Mutating an antibody Fv against a (2Fe-2S)-binding protein

The target, a (2Fe-2S)-binding protein from Sphingomonadales (possibly one domain of it): MTHQSTIESFVAERRLRPICDACVGDYLGLRPEQVAAAANRMARQHALRRFEGRCSGCCTTRIVVEAPLP

The starting Fv, numbered sequentially along each chain: VH: QVQLVQSGAEVKKPGASVKVSCRASGYTFTDDDIHWVRQAPGQGLEWMGWSLPEDGSTNYTQKFQGRVTLTTDTSINTAYMELSRLRPDDTAVYYCAREAFGPEGWPLLDPWGQGTLVTVSS VL: QSVLTQPPSASGSPGQSVTISCTGTSNEFGSYNSVSWYQHHPGKAPKLMIYEVSKRPSGVPDRFSGSKSGNTASLTVSGLQAEDEADYYCNSFIDVSTAVFGGGTKLTVL

Co-folded model of the target and the binder:
């Protein structure tokens, strides 16, 4: 999945700053639904964390993604 | 027009296996999980598990672990649920459903197949 | 035994409102706001009525509404019509891999 590797790289560059699917999508030119599907698969694979938190992009509480914990 | 069309009703004896098919159309079959949910007579909906056509990964509830096998055939856009060592209390309508995501990133199940009645009796 | 608790039945007269509750633990509703509601008429496929707590899919009348407060989600059906008589199930994903359903509520239109 080309979208998955692009999203993974973007989230990794943000280190421990959680970001929601919509903000990832705005930056990468993807719809929130495309980001959600890819991020859910990556969370199952432990390639990122996916949880409800405060988005560092839009400052609202929603589902967010973050690089995996060390 | 996303559609899931399931195979027809089955009658089985205890100890047998059943394999229900779910043919998908109207979307990219490999992109989304297919969930399986059953409803026994007089009971509610019971989630069984899912399979992802892209890589063949699966997840099952503990209740069905060891008896359920979820597979896909991407050449014909079809998911399968096989339940082995059938018991009379496996009598139910079995549904497939596609996992989709809303704009807030939360999953949902839409659409659902029409259901397949599996009857297990001696 | 359902993980999400719904009343087994609810009723109302045509034109009235009814609210169906769905109560989980904080593990079931805490970090995940994936509440969906499904309408199920006997012999048909379940139909998505509400997703993401309060959003309606295209084609679902605006008399169906959803909300969540704490560990309780609610489906409200206003302006009850005979066709609303069905079973209603709440659903949530409690993690990225696991779905749970409520026990269902039979809605009767008197």
């Amino acid at each position: 999945m080309t979208h998955q590797s692009t999203i993974e790289s973007f989230v990794a560059e943000r280190r421990l700053r959680p970001i929601c699917d919509a903000c990832v999508g705005d930056y990468l030119g993807l719809r929130p639904e495309q980001v959600a599907a890819a991020a859910n698969r990556m969370a199952r694979q432990h390639a990122l964390r996916r949880f409800e938190g405060r988005c560092s992009g839009c400052c609202t509480t929603r589902i967010v993604v973050e690089a995996p914990l060390p | 027009q996303v559609q899931l069309v399931q195979s027809g009703a089955e009658v089985k004896k205890p100890g047998a296996s059943v394999k229900v098919s779910c043919r998908a159309s109207g979307y990219t079959f490999t992109d989304d999980d297919i969930h399986w949910v059953r409803q026994a007579p007089g009971q509610g909906l019971e989630w069984m598990g899912w399979s992802l056509p892209e890589d063949g990964s699966t997840n099952y509830t503990q209740k069905f672990q060891g008896r359920v096998t979820l597979t896909t055939d991407t050449s014909i856009n079809t998911a399968y649920m096989e339940l082995s060592r059938l018991r009379p209390d496996d009598t139910a309508v079995y549904y497939c459903a596609r996992e989709a995501f809303g704009p807030e990133g939360w999953p949902l199940l839409d659409p659902w197949g029409q259901g397949t009645l599996v009857t297990v009796s001696s | 035994q359902s993980v999400l608790t719904q009343p087994p039945s609810a009723s109302g007269s045509p034109g009235q409102s009814v609210t169906i509750s769905c109560t989980g633990t904080s593990n079931e509703f805490g970090s995940y706001n994936s509440v969906s509601w499904y309408q199920h008429h006997p012999g048909k496929a379940p139909k998505l009525m509400i997703y993401e707590v309060s959003k309606r899919p295209s084609g679902v009348p605006d008399r169906f509404s959803g909300s969540k407060s704490g560990n309780t989600a609610s489906l409200t059906v206003s302006g009850l019509q005979a066709e609303d008589e069905a079973d209603y199930y709440c659903n949530s994903f409690i993690d990225v891999s696991t779905a749970v359903f409520g026990g269902g509520t039979k809605l009767t239109v008197l």

All structures and binding effects described here are computed predictions, not measurements.

Round 1. Is binding to the target lower or higher after VH Phe101Val/VL Ser97Glu? Prediction: Lower. In the starting design, VH Phe101 in CDR-H3 lies against Ala36, Ala37 and Asn40 of a target helix, while VL Ser97 in CDR-L3 grazes target Arg44. The variant cannot be placed reliably on the target. Valine may be too small to cover the alanines, but the two mutations cannot be judged separately. The starting design remains the parent.

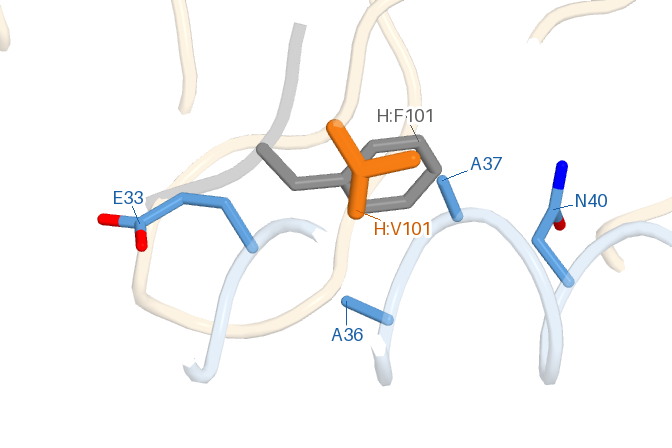
VH Phe101Val near target Glu33, Ala36, Ala37 and Asn40, with the old side chain gray, the new one orange and target residues blue. These views use one predicted model apiece and draw its polar contacts as dashes; the discussion ignores those that don't recur across predictions.

Round 2. Does VH Pro107Gln/VL Val96Phe cost us anything in binding? Prediction: No, it gains binding. VH Pro107 in CDR-H3 has no lasting contact, whereas glutamine reaches target Asn40. In CDR-L3, VL Val96 rests on target Asn40 and Arg44 and hydrogen-bonds to both through its backbone. Phenylalanine keeps the Asn40 contacts and trades Arg44 for target Arg50 and Ile63. Either mutation could supply the gain, and both enter the new parent.

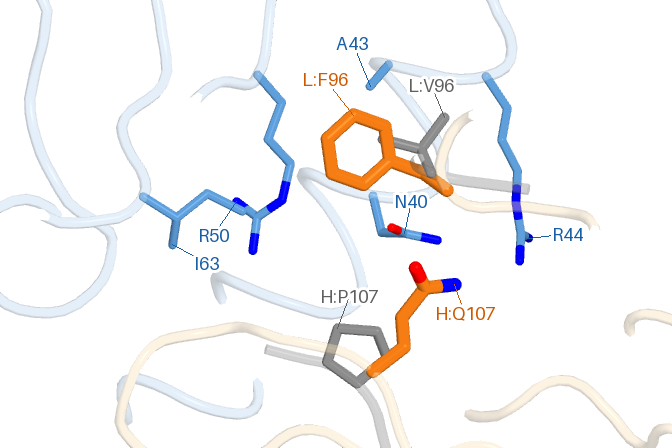
VH Pro107Gln/VL Val96Phe with target Asn40, Arg44, Arg50 and Ile63.

Round 3. Is the VH Leu52Lys variant a stronger or weaker binder than the parent? Prediction: Much weaker. VH Leu52 in CDR-H2 leans on target Arg41, whose long side chain offers some nonpolar surface. With lysine, no dependable binding geometry emerges. Replacing a hydrophobic partner with a positive charge probably repels the arginine. Leucine stays.

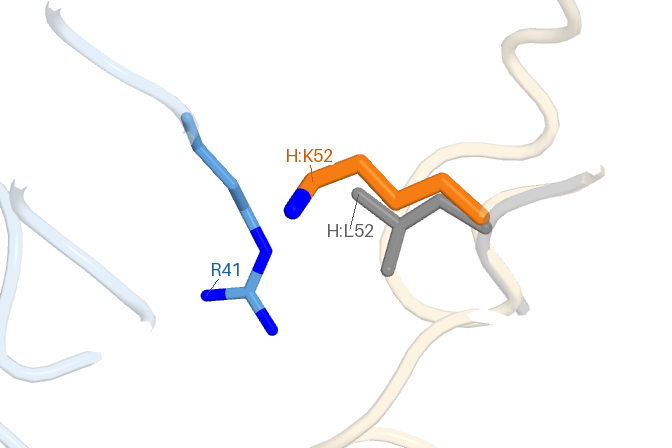
VH Leu52Lys, laid onto the parent's pose, beside target Arg41.

Round 4. Would VH Glu54Lys make the binder better? Prediction: Probably not; it looks far worse. VH Glu54, also in CDR-H2, forms a salt bridge with target Arg41, and the lysine variant has no well-defined placement. The charge reversal likely turns attraction into repulsion, again suggesting that Arg41 does not tolerate a positive neighbor. The parent is unchanged.

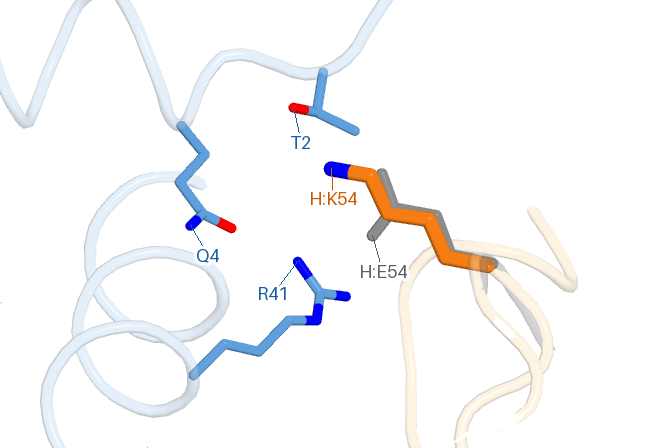
VH Glu54Lys, overlaid on the parent's pose, with target Thr2, Gln4 and Arg41.

Round 5. Is binding lower or higher after VH Asp33Pro? Prediction: Much lower. VH Asp33 in CDR-H1 makes a salt bridge with target Arg44, and without it the model cannot settle on a complex. Proline has no charge to offer the arginine and also restricts the backbone, so a lost ion pair, a distorted loop or both could be responsible. Aspartate is kept.

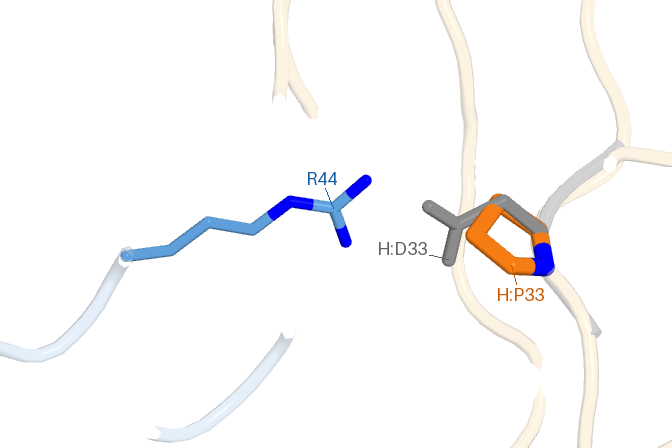
VH Asp33Pro, laid onto the parent's pose, beside target Arg44.

Round 6. Does VL Ser31Lys cost us anything in binding? Prediction: No cost; binding holds. VL Ser31 in CDR-L1 only brushes target Glu52. Lysine could in principle pair with that glutamate, but it makes no consistent contact, although VL Ser97 now rests against target Arg44. Position 31 seems too peripheral for the added charge to matter, and the mutation is not carried forward.

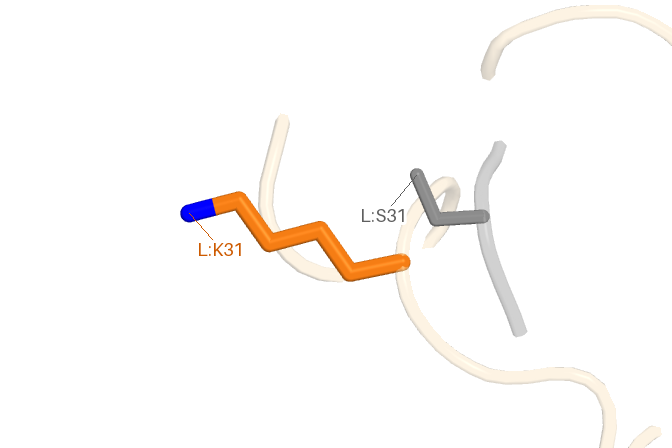
VL Ser31Lys, with no target residue close enough to be drawn.

Round 7. Is the VH Trp106Tyr variant a stronger or weaker binder than the parent? Prediction: Much stronger. VH Trp106 in CDR-H3 sits against Ile63 on a target strand. Tyrosine keeps that contact and also lies against target Glu52 and hydrogen-bonds to it. Nearby, VH Glu104 gains a contact with target Arg62 and a backbone-to-backbone hydrogen bond with Ile63. The smaller ring with its polar hydroxyl probably suits this mixed surface and lets the loop settle along the strand. This variant becomes the parent.

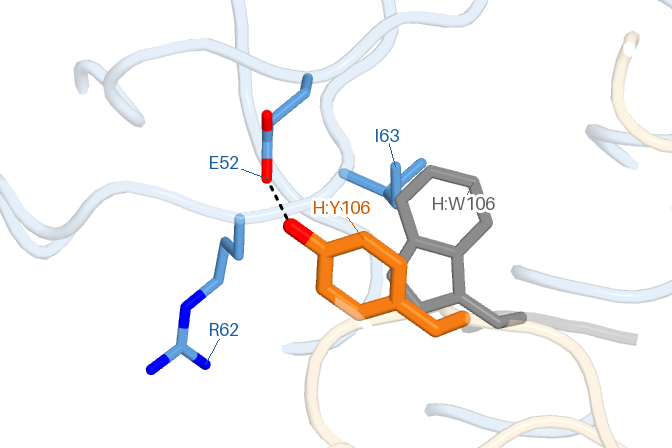
VH Trp106Tyr with target Glu52, Arg62 and Ile63.

Round 8. Would VH Gly105Leu make the binder better? Prediction: Probably not; it looks worse. The backbone of VH Gly105 in CDR-H3 hydrogen-bonds to target Arg50. Leucine instead contacts target Asp21, Pro32 and Glu33, and VL Phe96 and Ser97 gain contacts in the Asn40 and Arg44 area. However, VH Phe101 loses target Asn40, and VH Glu104 loses target Arg62 and Ile63. A side chain here appears to push the loop out of position, which the new contacts do not make up for. Glycine stays.

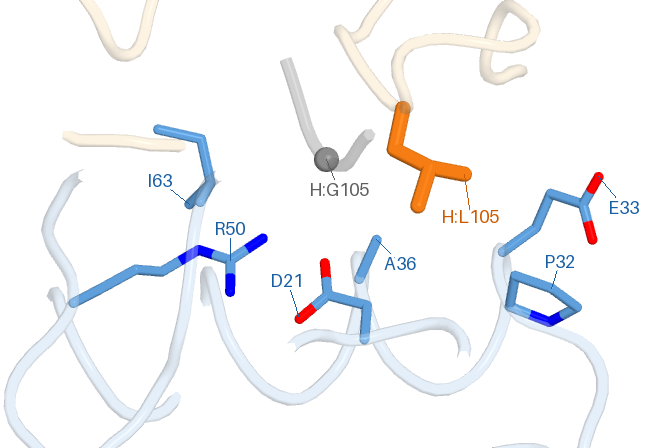
VH Gly105Leu with target Asp21, Pro32, Glu33, Arg50 and Ile63.

Round 9. Is binding lower or higher after VL Phe96Val? Prediction: Higher. In the current parent, VL Phe96 lies against target Arg50, Phe51 and Ile63. Restoring valine brings back the packing and backbone hydrogen bonds with target Asn40 and Arg44 while keeping Arg50, and VL Tyr32 picks up Ile63. The smaller side chain probably lets CDR-L3 sit closer to the helix. This hints that VH Gln107 supplied the gain in round 2, though VH Tyr106 has since changed the setting. Valine goes into the new parent.

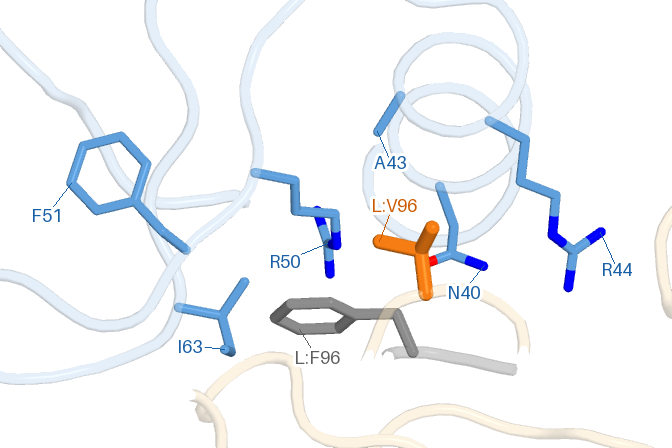
VL Phe96Val with target Asn40, Arg44, Arg50, Phe51 and Ile63.

Round 10. Does VH Glu54Leu/Gln107Glu cost us anything in binding? Prediction: Yes, a great deal is lost. By now VH Glu54 only grazes target Arg41, and leucine packs against it. At VH 107, either residue makes just slight contact with target Asn40. Elsewhere, VH Glu99 swaps its salt bridge with target Arg44 for a hydrogen bond to Asn40, VL Ser97 hydrogen-bonds to both, and VL Val96 loses its hold on Asn40. That rearrangement, or the removal of a negative charge near Arg41, may be the cause. Neither mutation can be singled out, and neither is kept.

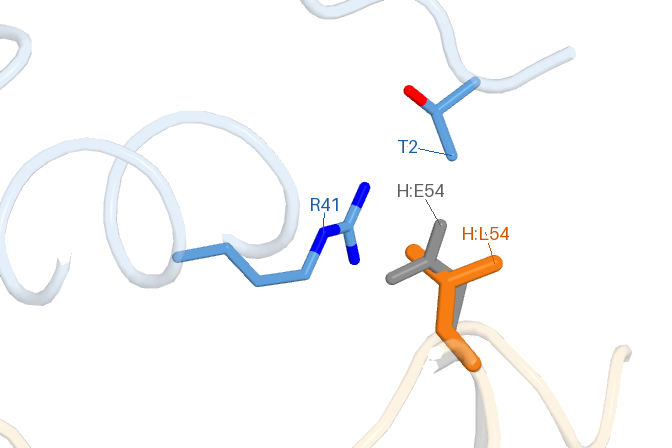
VH Glu54Leu with target Thr2 and Arg41.

Round 11. Is the VH Asp33Gln/Tyr106Lys variant a stronger or weaker binder than the parent? Prediction: Much weaker. The parent uses VH Asp33 to pair with target Arg44, and VH Tyr106 to cover target Glu52, Arg62 and Ile63 while hydrogen-bonding to Glu52. The variant finds no convincing placement. Glutamine lacks the charge, and lysine lacks the ring and brings a positive charge toward Arg62, so either could be damaging. Both are discarded.

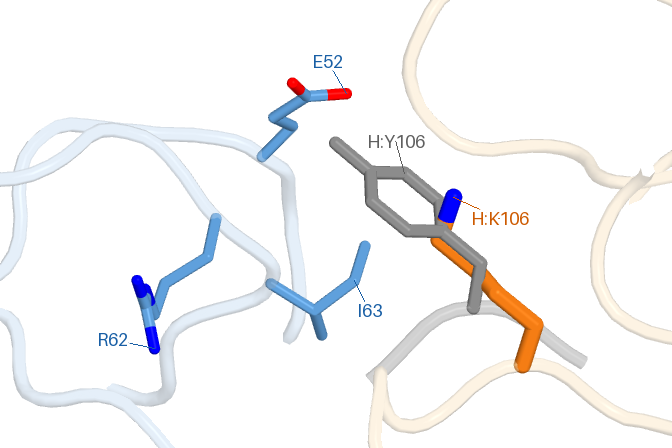
VH Tyr106Lys with target Glu52, Arg62 and Ile63.

Round 12. Would VH Glu99Trp/VL Ser97Gln make the binder better? Prediction: Probably not; it looks far worse. VH Glu99 in CDR-H3 forms a salt bridge with target Arg44, which VL Ser97 touches lightly. The variant yields no trustworthy complex. Both replacements are larger and may crowd the space around the arginine, but their shares of the loss are unknown. The parent stands.

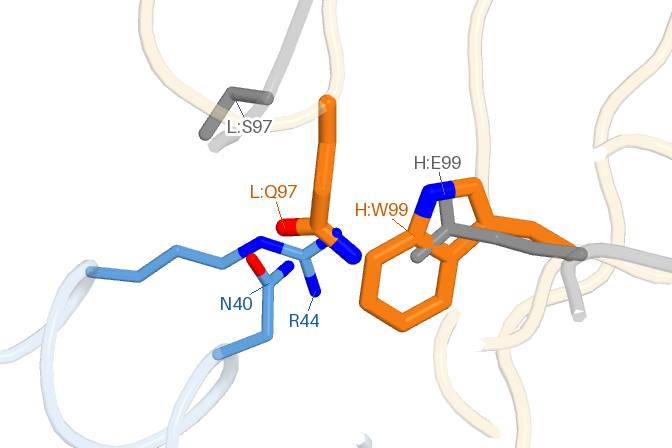
VH Glu99Trp/VL Ser97Gln, overlaid on the parent's pose, with target Asn40 and Arg44.

Round 13. Is binding lower or higher after VH Phe101Val/VL Asn33Leu? Prediction: Much lower. VH Phe101 spans target Ala36, Ala37 and Asn40, whereas valine reaches only Ala36. VL Asn33 in CDR-L1 has a backbone hydrogen bond to target Glu52, but leucine holds no contact, and VL Val96 also loses target Asn40. Together with round 1, this suggests that VH 101 needs a large side chain, although the valine is never tested alone. Neither mutation is retained.

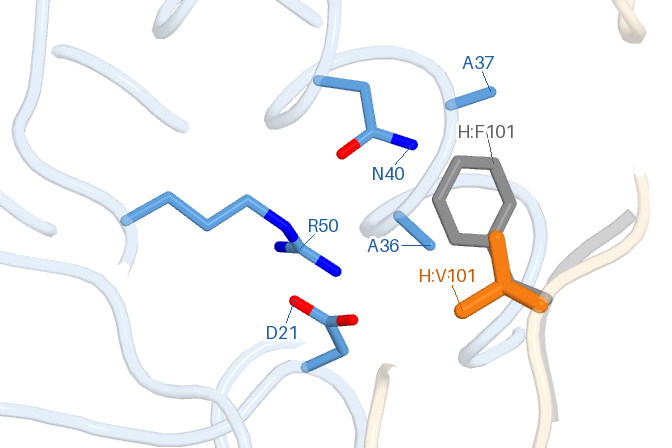
VH Phe101Val with target Ala36, Ala37 and Asn40.

Round 14. Does VH Glu99Ser cost us anything in binding? Prediction: No cost; binding holds. Serine gives up the salt bridge to target Arg44 and makes no regular contact in its place. That bridge seems dispensable, perhaps because VH Asp33 still pairs with the arginine. The loss in round 12 therefore more likely reflects tryptophan's bulk or the accompanying VL mutation. With nothing gained, the parent keeps glutamate.

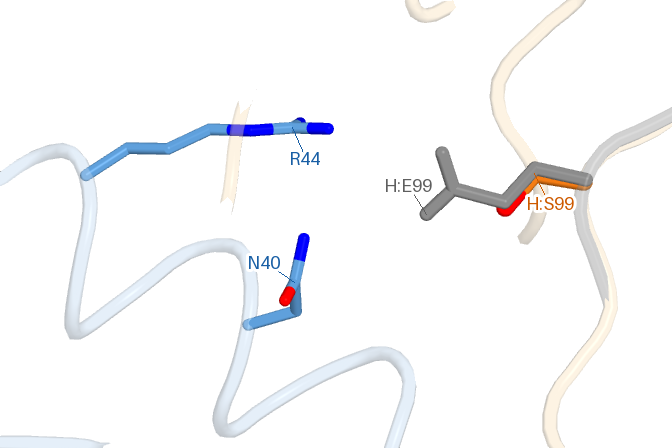
VH Glu99Ser with target Asn40 and Arg44.

Round 15. Is the VH Gly105Glu variant a stronger or weaker binder than the parent? Prediction: Much weaker. Glycine's backbone hydrogen-bonds to target Arg50, but the glutamate variant cannot be positioned with confidence, despite a charge that might attract arginine. Since leucine also does worse here, the loop probably needs glycine's small size or backbone freedom. Nearby target Asp21 may add repulsion. Glycine is retained.

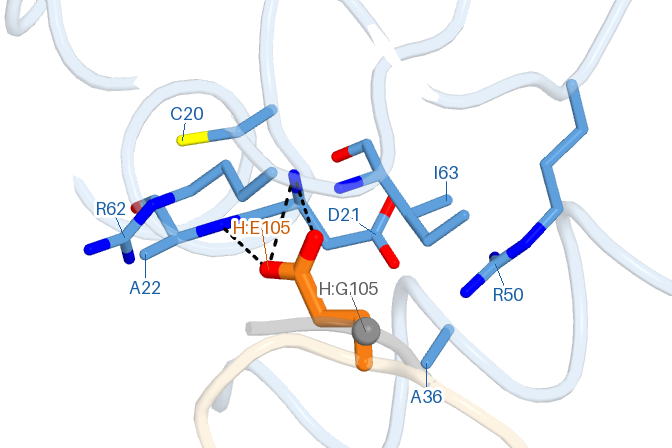
VH Gly105Glu with target Asp21, Arg50, Arg62 and Ile63.

The best design overall is the parent from round 9, which differs from the start by VH Trp106Tyr/Pro107Gln. It is predicted to bind far better than the start, with a confidently modelled interface.

Its sequence: VH: QVQLVQSGAEVKKPGASVKVSCRASGYTFTDDDIHWVRQAPGQGLEWMGWSLPEDGSTNYTQKFQGRVTLTTDTSINTAYMELSRLRPDDTAVYYCAREAFGPEGYQLLDPWGQGTLVTVSS VL: QSVLTQPPSASGSPGQSVTISCTGTSNEFGSYNSVSWYQHHPGKAPKLMIYEVSKRPSGVPDRFSGSKSGNTASLTVSGLQAEDEADYYCNSFIDVSTAVFGGGTKLTVL

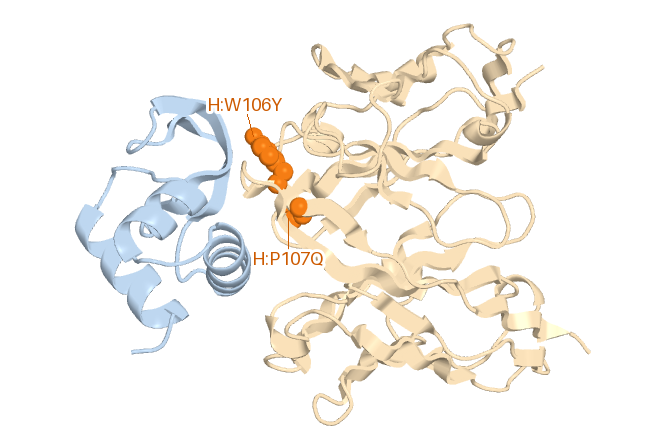
The final complex, with the target pale blue, the binder pale orange and side chains that differ from the start as orange spheres.

The predictions favor a binder that holds both the target's helix and its neighboring strands. On the helix, target Arg41 is met by hydrophobic VH Leu52 and the backbone of VH Asp31, with acidic VH Glu54 nearby. Target Arg44 is met by acidic VH Asp33 and aromatic VH Trp50, while VH 99 can be glutamate or serine. Compact VL Val96 lets its backbone bond to target Asn40 and Arg44. A large ring at VH 101 covers target Ala36, Ala37 and Asn40, and glutamine at VH 107 appears helpful, though neither is tested in isolation.

On the strands, the clearest predicted gain comes from tyrosine at VH 106, which packs against target Glu52, Arg62 and Ile63 and hydrogen-bonds to Glu52. Around it, the backbones of VH Gly105, VH Glu104 and VL Asn33 bond to target Arg50, Ile63 and Glu52, respectively, and VL Tyr32 rests on Ile63.

The predictions argue against positive charge at VH 52 or 54, proline at VH 33, replacing glycine at VH 105, and phenylalanine at VL 96 alongside VH Tyr106. More tentatively, they disfavor shrinking VH 101 or adding bulk at VH 99 and VL 97.